# A minibinder against a bacterial monooxygenase

## The starting design

The target is a bacterial monooxygenase, and the binder is a helical miniprotein of 81 residues. All structures and binding effects described here come from computer prediction, not from laboratory tests.

Target sequence: MAVSDGEFDPRAFRNTLGQFCTGVVIATGCVDGEPAGFAAQSFSAVSLDPPLVLLCPAKTSTSWPKLRDSGSFCINILSAGQKAVCDVFAQSGIDKFAALSWQAGATGSPVLDGMLAYVDCDLEAEHDAGDHTVVLGRVRDMKILDPAGSPLLFFRGAYGRFNGLEG

Starting design: MDLLDVLESQMKSPSAKRIADELYDAGDAAGIPLASFPPGDYDPEAKAEIAEVYNVVAPRLSPEERAELRELLRKYAGVDV

Computed backbone of the complex, before any changes:
């Protein structure tokens, strides 16, 4: 079904976008010693010079304003074995950091232990984008933590793992 | 990744897909697009919107399905229905 001017099928939109496989990240920040974070898939590289990435938080989230207020955030890239970590950040009203080990990164944002990699950012900009915003992060530090690891993937509403092509 | 993905994946009921679809349809009809709601923490207005969608769907569910969905909404959305 094609989208035309004035005609929009939200179910078709959601299903179509679900065909684009992504990794899964936990975006973290820290305000006055209090860590905060949320799970997301709307992460992308943007620019090499300056080094920019993006994230698209929902306006209904109360987690993103906490990260915004800190002025920085860390993107923690989940490995295939960390679906349970993603589940923790998907829950509501719990201390999401109680069962996790982490250290403050260069920006003060939590770098979670056991991740595949992290990208620690200063908040560069936030642009209105309908029911979400487009947030740019300027990379201050980054590191591959588990070079032998495999990513946690999200595809068609389900979690998966990477399988390379046979050569 | 949205609240409906999480609810569908966490339900043990064999009706999980149907219930997620009903929540989707009820939300869309009410102008509350749950597919744009990431799971996690919401302000009180968003919680009220989620509860409104639940109340539309709840009469179509069995007591067992309602109990399971109610628990998941508390856990993944902080909503008491």
């Amino acid at each position: 079904m094609a989208v035309s001017d004035g005609e929009f099928d939200p179910r078709a939109f959601r299903n179509t976008l679900g065909q684009f496989c992504t990794g899964v990240v936990i975006a973290t920040g820290c305000v006055d010693g209090e860590p905060a974070g949320f799970a997301a898939q709307s992460f992308s590289a943007v620019s090499l010079d300056p080094p920019l990435v993006l994230l698209c938080p929902a306006k209904t989230s109360t987690s993103w304003p906490k990260l915004r207020d800190s002025g920085s955030f860390c993107i923690n890239i989940l490995s295939a074995g960390q679906k349970a970590v993603c589940d923790v950040f998907a829950q509501s009203g719990i201390d999401k950091f109680a069962a996790l080990s982490w250290q403050a990164g260069a920006t003060g944002s939590p770098v979670l232990d056991g991740m595949l990699a992290y990208v620690d950012c200063d908040l560069e900009a936030e642009h209105d984008a309908g029911d979400h915003t487009v947030v740019l992060g300027r990379v201050r530090d980054m590191k591959i933590l588990d070079p032998a690891g495999s990513p946690l993937l999200f595809f068609r509403g389900a979690y998966g793992r990477f399988n390379g092509l046979e050569g | 990744m949205d609240l409906l993905d999480v609810l569908e994946s966490q339900m043990k009921s064999p009706s999980a897909k149907r219930i997620a679809d009903e929540l989707y349809d009820a939300g869309d009809a009410a102008g509350i697009p749950l597919a744009s709601f990431p799971p996690g923490d919401y302000d009180p207005e968003a919680k009220a919107e989620i509860a409104e969608v639940y109340n539309v769907v709840a009469p179509r569910l069995s007591p067992e399905e309602r109990a399971e969905l109610r628990e998941l909404l508390r856990k993944y959305a902080g909503v008491d229905v």

The binder's M1 nestles among target A39, A40, Q41, C86, F154 and Y159. Acidic residues near the binder's N-terminus and on helix 2 pair with target R14 and R11. A central loop, around binder residues 37 to 41, runs between target T60 and A90, while helix 4 lies against target D87, Q91 and S92.

Each mutant is made from the current lead, the best design up to that point, which is initially the starting design. Mutations always refer to the binder.

## The central loop and the helices around it

G40K appears to impair predicted binding. The glycine's backbone hydrogen-bonds to target A90 and S92. Lysine gives up those bonds and turns to target T60 and T62, and binder D41 loses its salt bridge with target K96. A side chain here probably pushes the loop out of position.

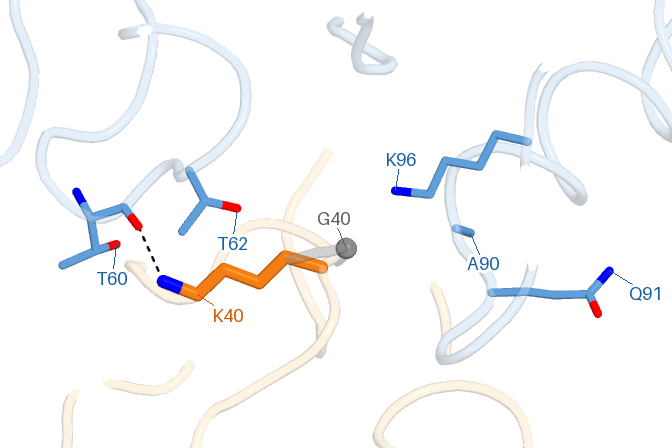
G40K near target T60, T62, A90 and K96, with the old side chain in gray, the new one in orange and target residues in blue. The close-ups each come from a single predicted structure, whose polar contacts are dashed; some don't hold up in repeat predictions, and the text doesn't count them.

Relative to the current lead, D41Q is predicted to bind worse. The aspartate hydrogen-bonds to target T62, S92 and G93 and pairs with K96, whereas glutamine keeps only a backbone bond to T62. Longer and uncharged, it seems a poor fit for a site that suits a compact carboxylate.

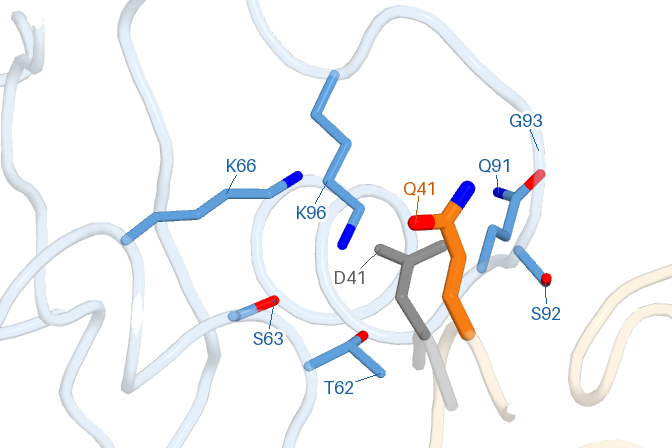
D41Q with target T62, S92, G93 and K96.

Y24R: predicted binding holds about steady. Tyrosine lies against target P10, R11 and R14 and hydrogen-bonds to the backbone of P10 and R11. Arginine loses these bonds and brings a like charge near R14, but still rests against both target arginines, which may be enough.

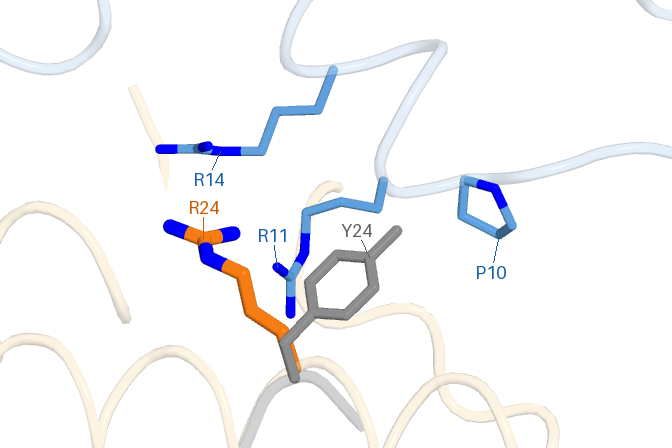
Y24R with target P10, R11 and R14.

Y76Q appears to weaken binding in the model. Tyrosine hydrogen-bonds to target D87 and covers D87, A90 and Q91, while glutamine only grazes this area. Binder K75 also loses its contact with target Q91, suggesting that the broad ring helps seat helix 4.

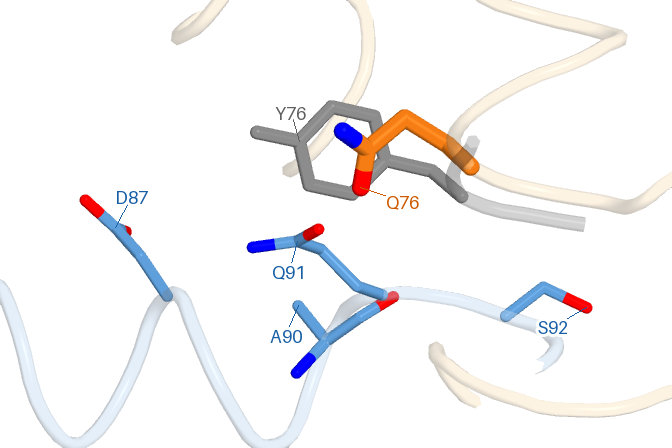
Y76Q with target D87, A90, Q91 and S92.

## The central loop and the end of helix 4

Compared with the current lead, G40H is expected to bind worse. Histidine reaches target F38 and S61, but, as with lysine, the backbone bonds to target A90 and S92 disappear. The new contacts evidently do not make up for them.

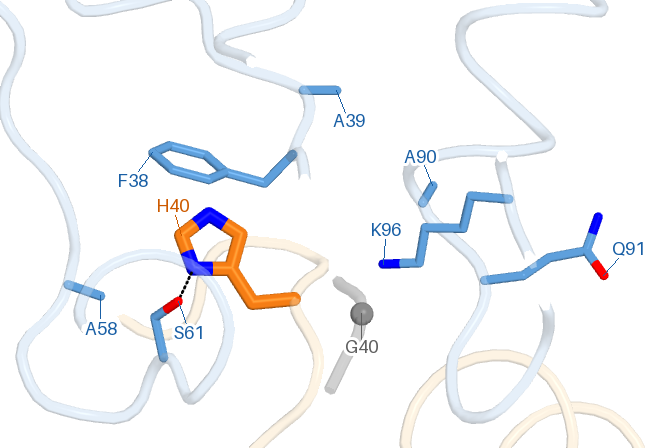
G40H with target F38, S61, A90 and K96.

G40L: predicted binding deteriorates sharply. The model cannot place this mutant on the target with confidence, so no new contacts can be trusted. A branched side chain plausibly has no room where the glycine backbone approaches target A90 and S92.

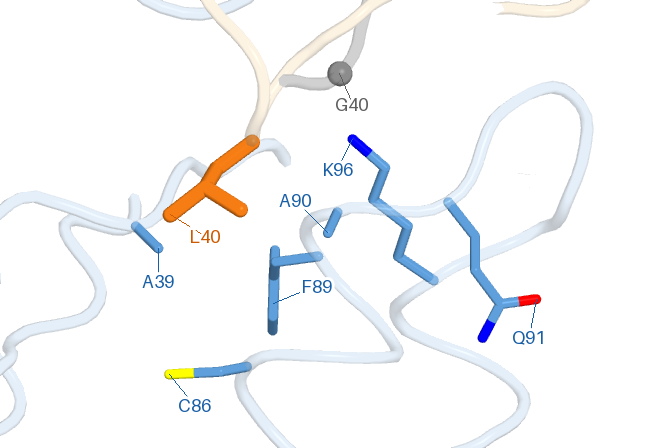
G40L with target C86, F89, A90 and K96.

F37N appears to leave predicted binding about the same. Phenylalanine leans on target T60, and asparagine hydrogen-bonds to it instead. Threonine has both a methyl and a hydroxyl group, which may explain why either partner serves.

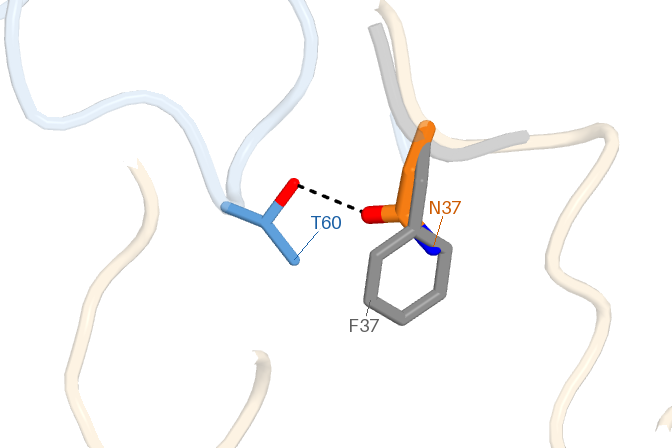
F37N beside target T60.

Against the current lead, G40Y is predicted to bind far worse. The ring touches target F38 and A90, but the glycine's backbone bonds are again lost, as is the distant salt bridge from binder D21 to target R11. Every replacement tried here fares worse than glycine, which points to a shortage of space or a backbone shape that only glycine adopts easily.

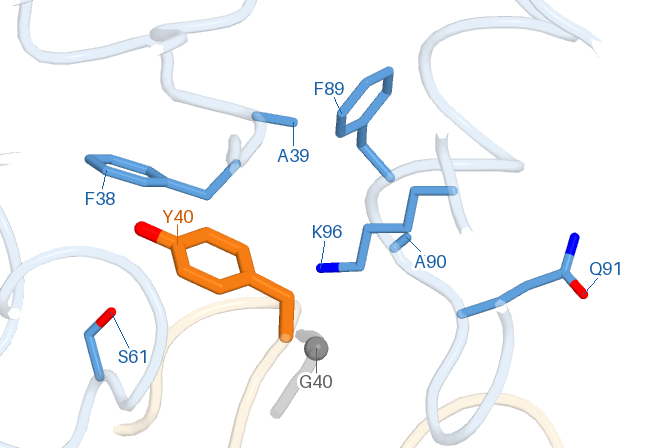
G40Y with target F38, S61, F89 and A90.

A77L: modelled binding deteriorates. Alanine and leucine alike only brush target S92, so the local contacts do not explain the result. Binder Q10 loses its hydrogen bond to target D87, but that also happens harmlessly with Y24R and F37N.

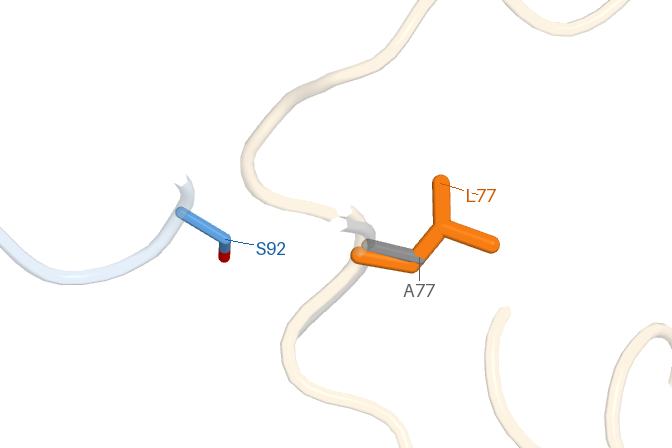
A77L beside target S92.

P39A appears to improve predicted binding, and the mutant becomes the current lead. Both side chains rest against target A90, and the gains lie elsewhere: binder L4 meets target R14, and binder S9 meets target F154 and Y159, although M1 and Y24 of the binder give up some contacts. Removing the proline ring may relax the loop and let the binder settle differently.

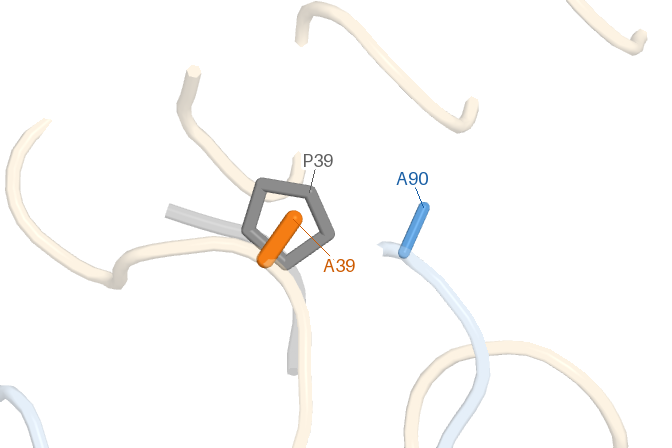
P39A beside target A90.

## Helix 1

Relative to the current lead, which now carries P39A, S9R is expected to bind worse. Serine sits against target F154 and Y159, its backbone bonded to that of G157. Arginine touches and hydrogen-bonds to Y159 but loses the other partners, perhaps because its bulk holds the helix away.

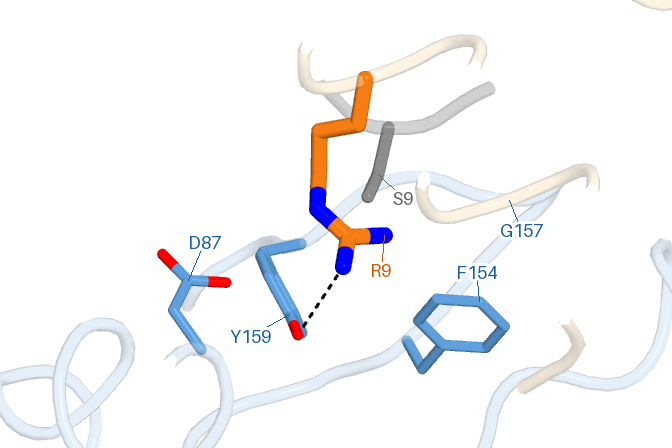
S9R with target D87, F154, G157 and Y159.

L4D: predicted binding falls steeply. Leucine lies along target R14, and aspartate forms a salt bridge with it instead. Meanwhile binder M1 loses target C86, and binder D21 loses its salt bridge with target R11. An added charge pair seems no substitute for leucine's nonpolar fit.

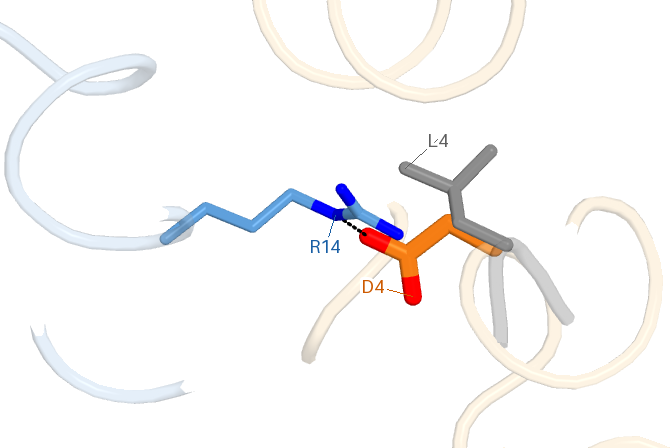
L4D beside target R14.

L4M appears to impair binding in the model. Methionine only skims target R14, while binder M1 again loses target C86 and binder S9 loses target F154. Since methionine is also nonpolar, leucine's branched shape probably matters too.

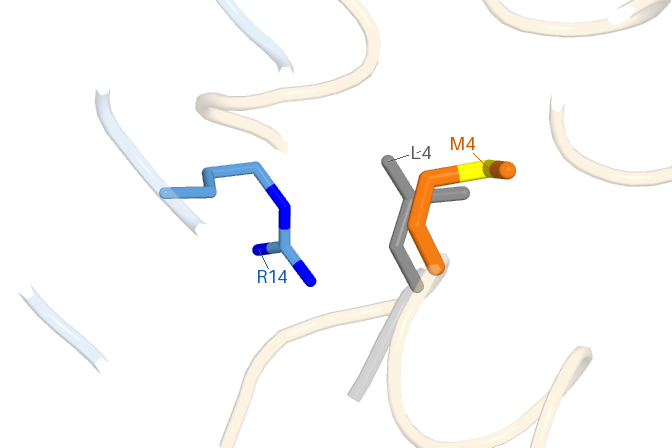
L4M beside target R14.

## The central loop on either side of G40

Compared with the current lead, A39Y is predicted to bind far worse. Alanine simply touches target A90, whereas tyrosine extends to target C86 and hydrogen-bonds to Y159. Binder M1 loses those very partners, so the ring seems to compete with it for the same pocket.

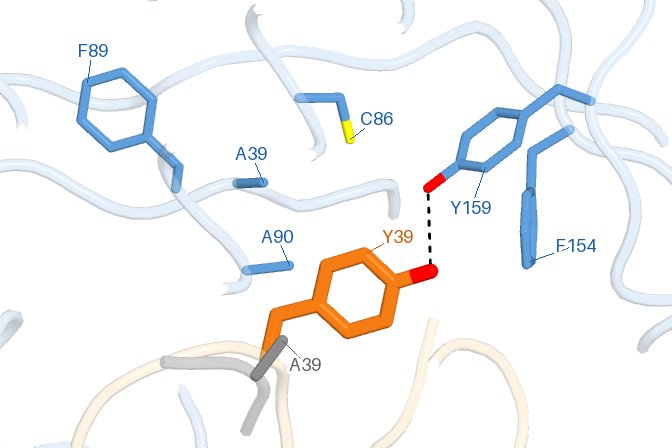
A39Y with target C86, A90, F154 and Y159.

Y42L: predicted binding improves, making this mutant the current lead, with P39A retained. Tyrosine has only a glancing contact with target S92, while leucine settles against target T60. Binder F37 also meets T60 again, and binder M1 regains target A39, though binder S9 leaves target F154 and Y159. The smaller nonpolar side chain may let the loop close around T60.

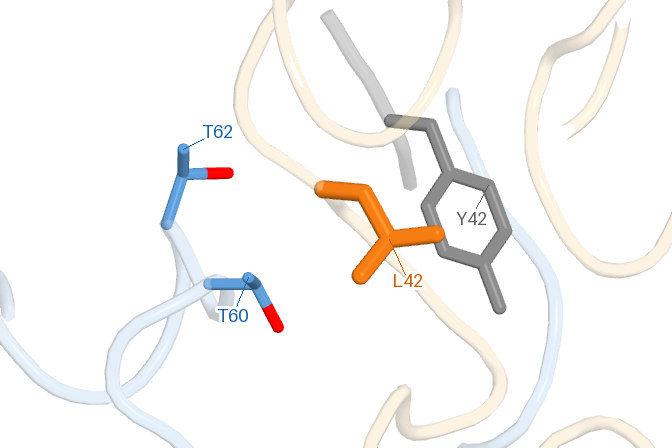
Y42L with target T60 and T62.

## The N-terminus and helix 1

D2S appears to have little effect on predicted binding, and the lead stays. Binder D2 pairs with target R14 in the starting design, but in the current lead it only grazes target Q41, as does serine. Its charge seems dispensable here, and binder E8 forms a salt bridge with target R14 in the mutant.

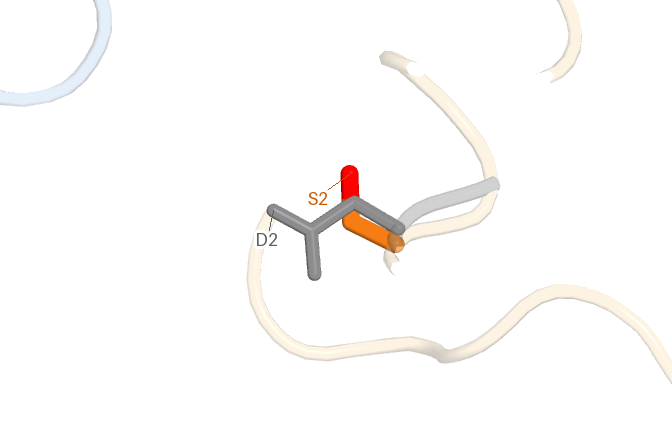
D2S, with no target residue close enough to be drawn.

Relative to the current lead, E8D is expected to bind about the same. Glutamate has no consistent target partner, and aspartate just brushes target R14. Shortening this peripheral side chain keeps the charge and seems to disturb little.

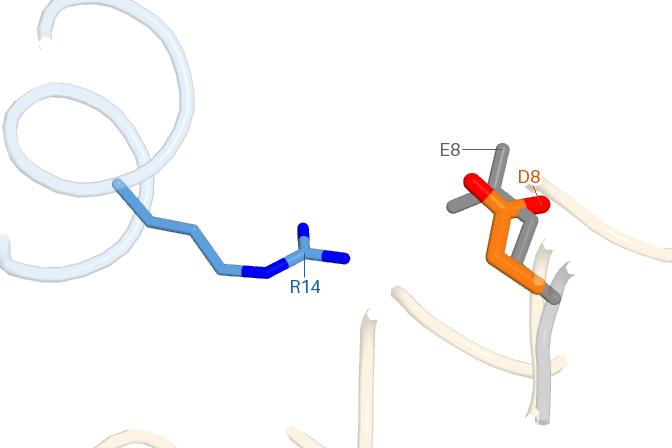
E8D near target R14.

## The loop beside target A58

P38L: modelled binding deteriorates sharply. Proline fits against target A58 and S61, and leucine keeps only A58. Binder G40 loses its bond to target S92, and binder D41 its backbone bonds to target T62. This proline's rigid ring probably holds the following residues in register.

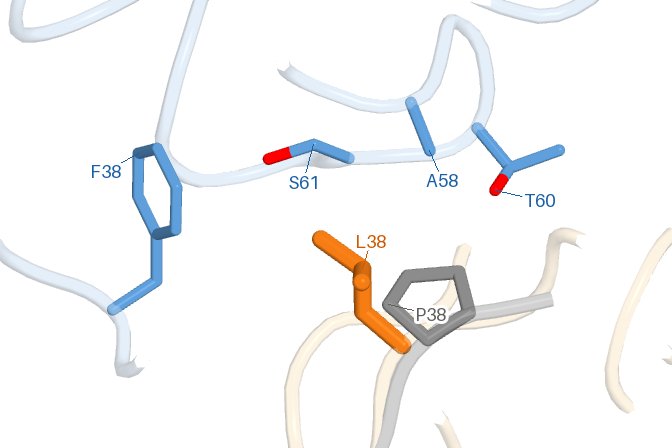
P38L with target F38, A58, T60 and S61.

## The resulting complex

The best design overall carries P39A and Y42L. It is predicted to bind far better than the starting design, and its interface is modelled with confidence.

Final design: MDLLDVLESQMKSPSAKRIADELYDAGDAAGIPLASFPAGDLDPEAKAEIAEVYNVVAPRLSPEERAELRELLRKYAGVDV

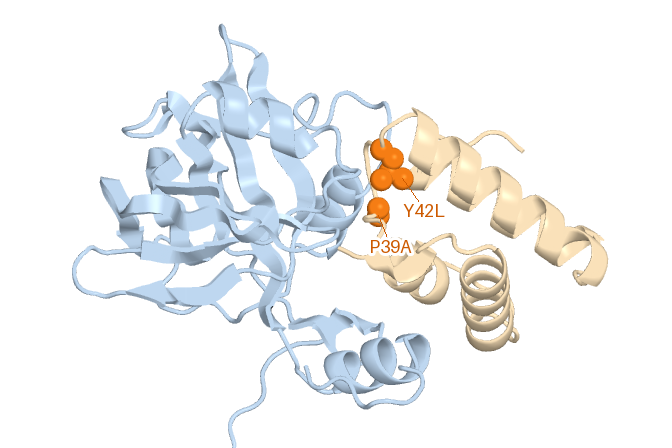
The whole final complex, with the target in pale blue, the binder in pale orange and the side chains at positions 39 and 42 as orange spheres.

## What the target wants from a binder

The predictions favor a closely fitted central loop. On the binder, that means proline at 38 against target A58 and S61, a small alanine at 39, glycine at 40 with its backbone bonded to target A90 and S92, and aspartate at 41 among target T62, S92, G93 and K96. Leucine at 42 adds a nonpolar contact with target T60.

Outside the loop, they favor binder L4 along target R14, a small residue such as serine at 9, tyrosine at 76 over target D87, A90 and Q91, and alanine over leucine at 77. Binder M1 fills the pocket by target C86, F154 and Y159, while binder D5, D21 and D25 pair with target R14 and R11, although none of these is tested by mutation. Binder positions 2, 8, 24 and 37 tolerate the replacements tried.

The models argue against a side chain at binder position 40, a bulky ring at 39 that crowds M1, and losing the proline at 38 or the carboxylate at 41. A new salt bridge or hydrogen bond, as in L4D or A39Y, is not predicted to pay off when it comes at the cost of the existing fit.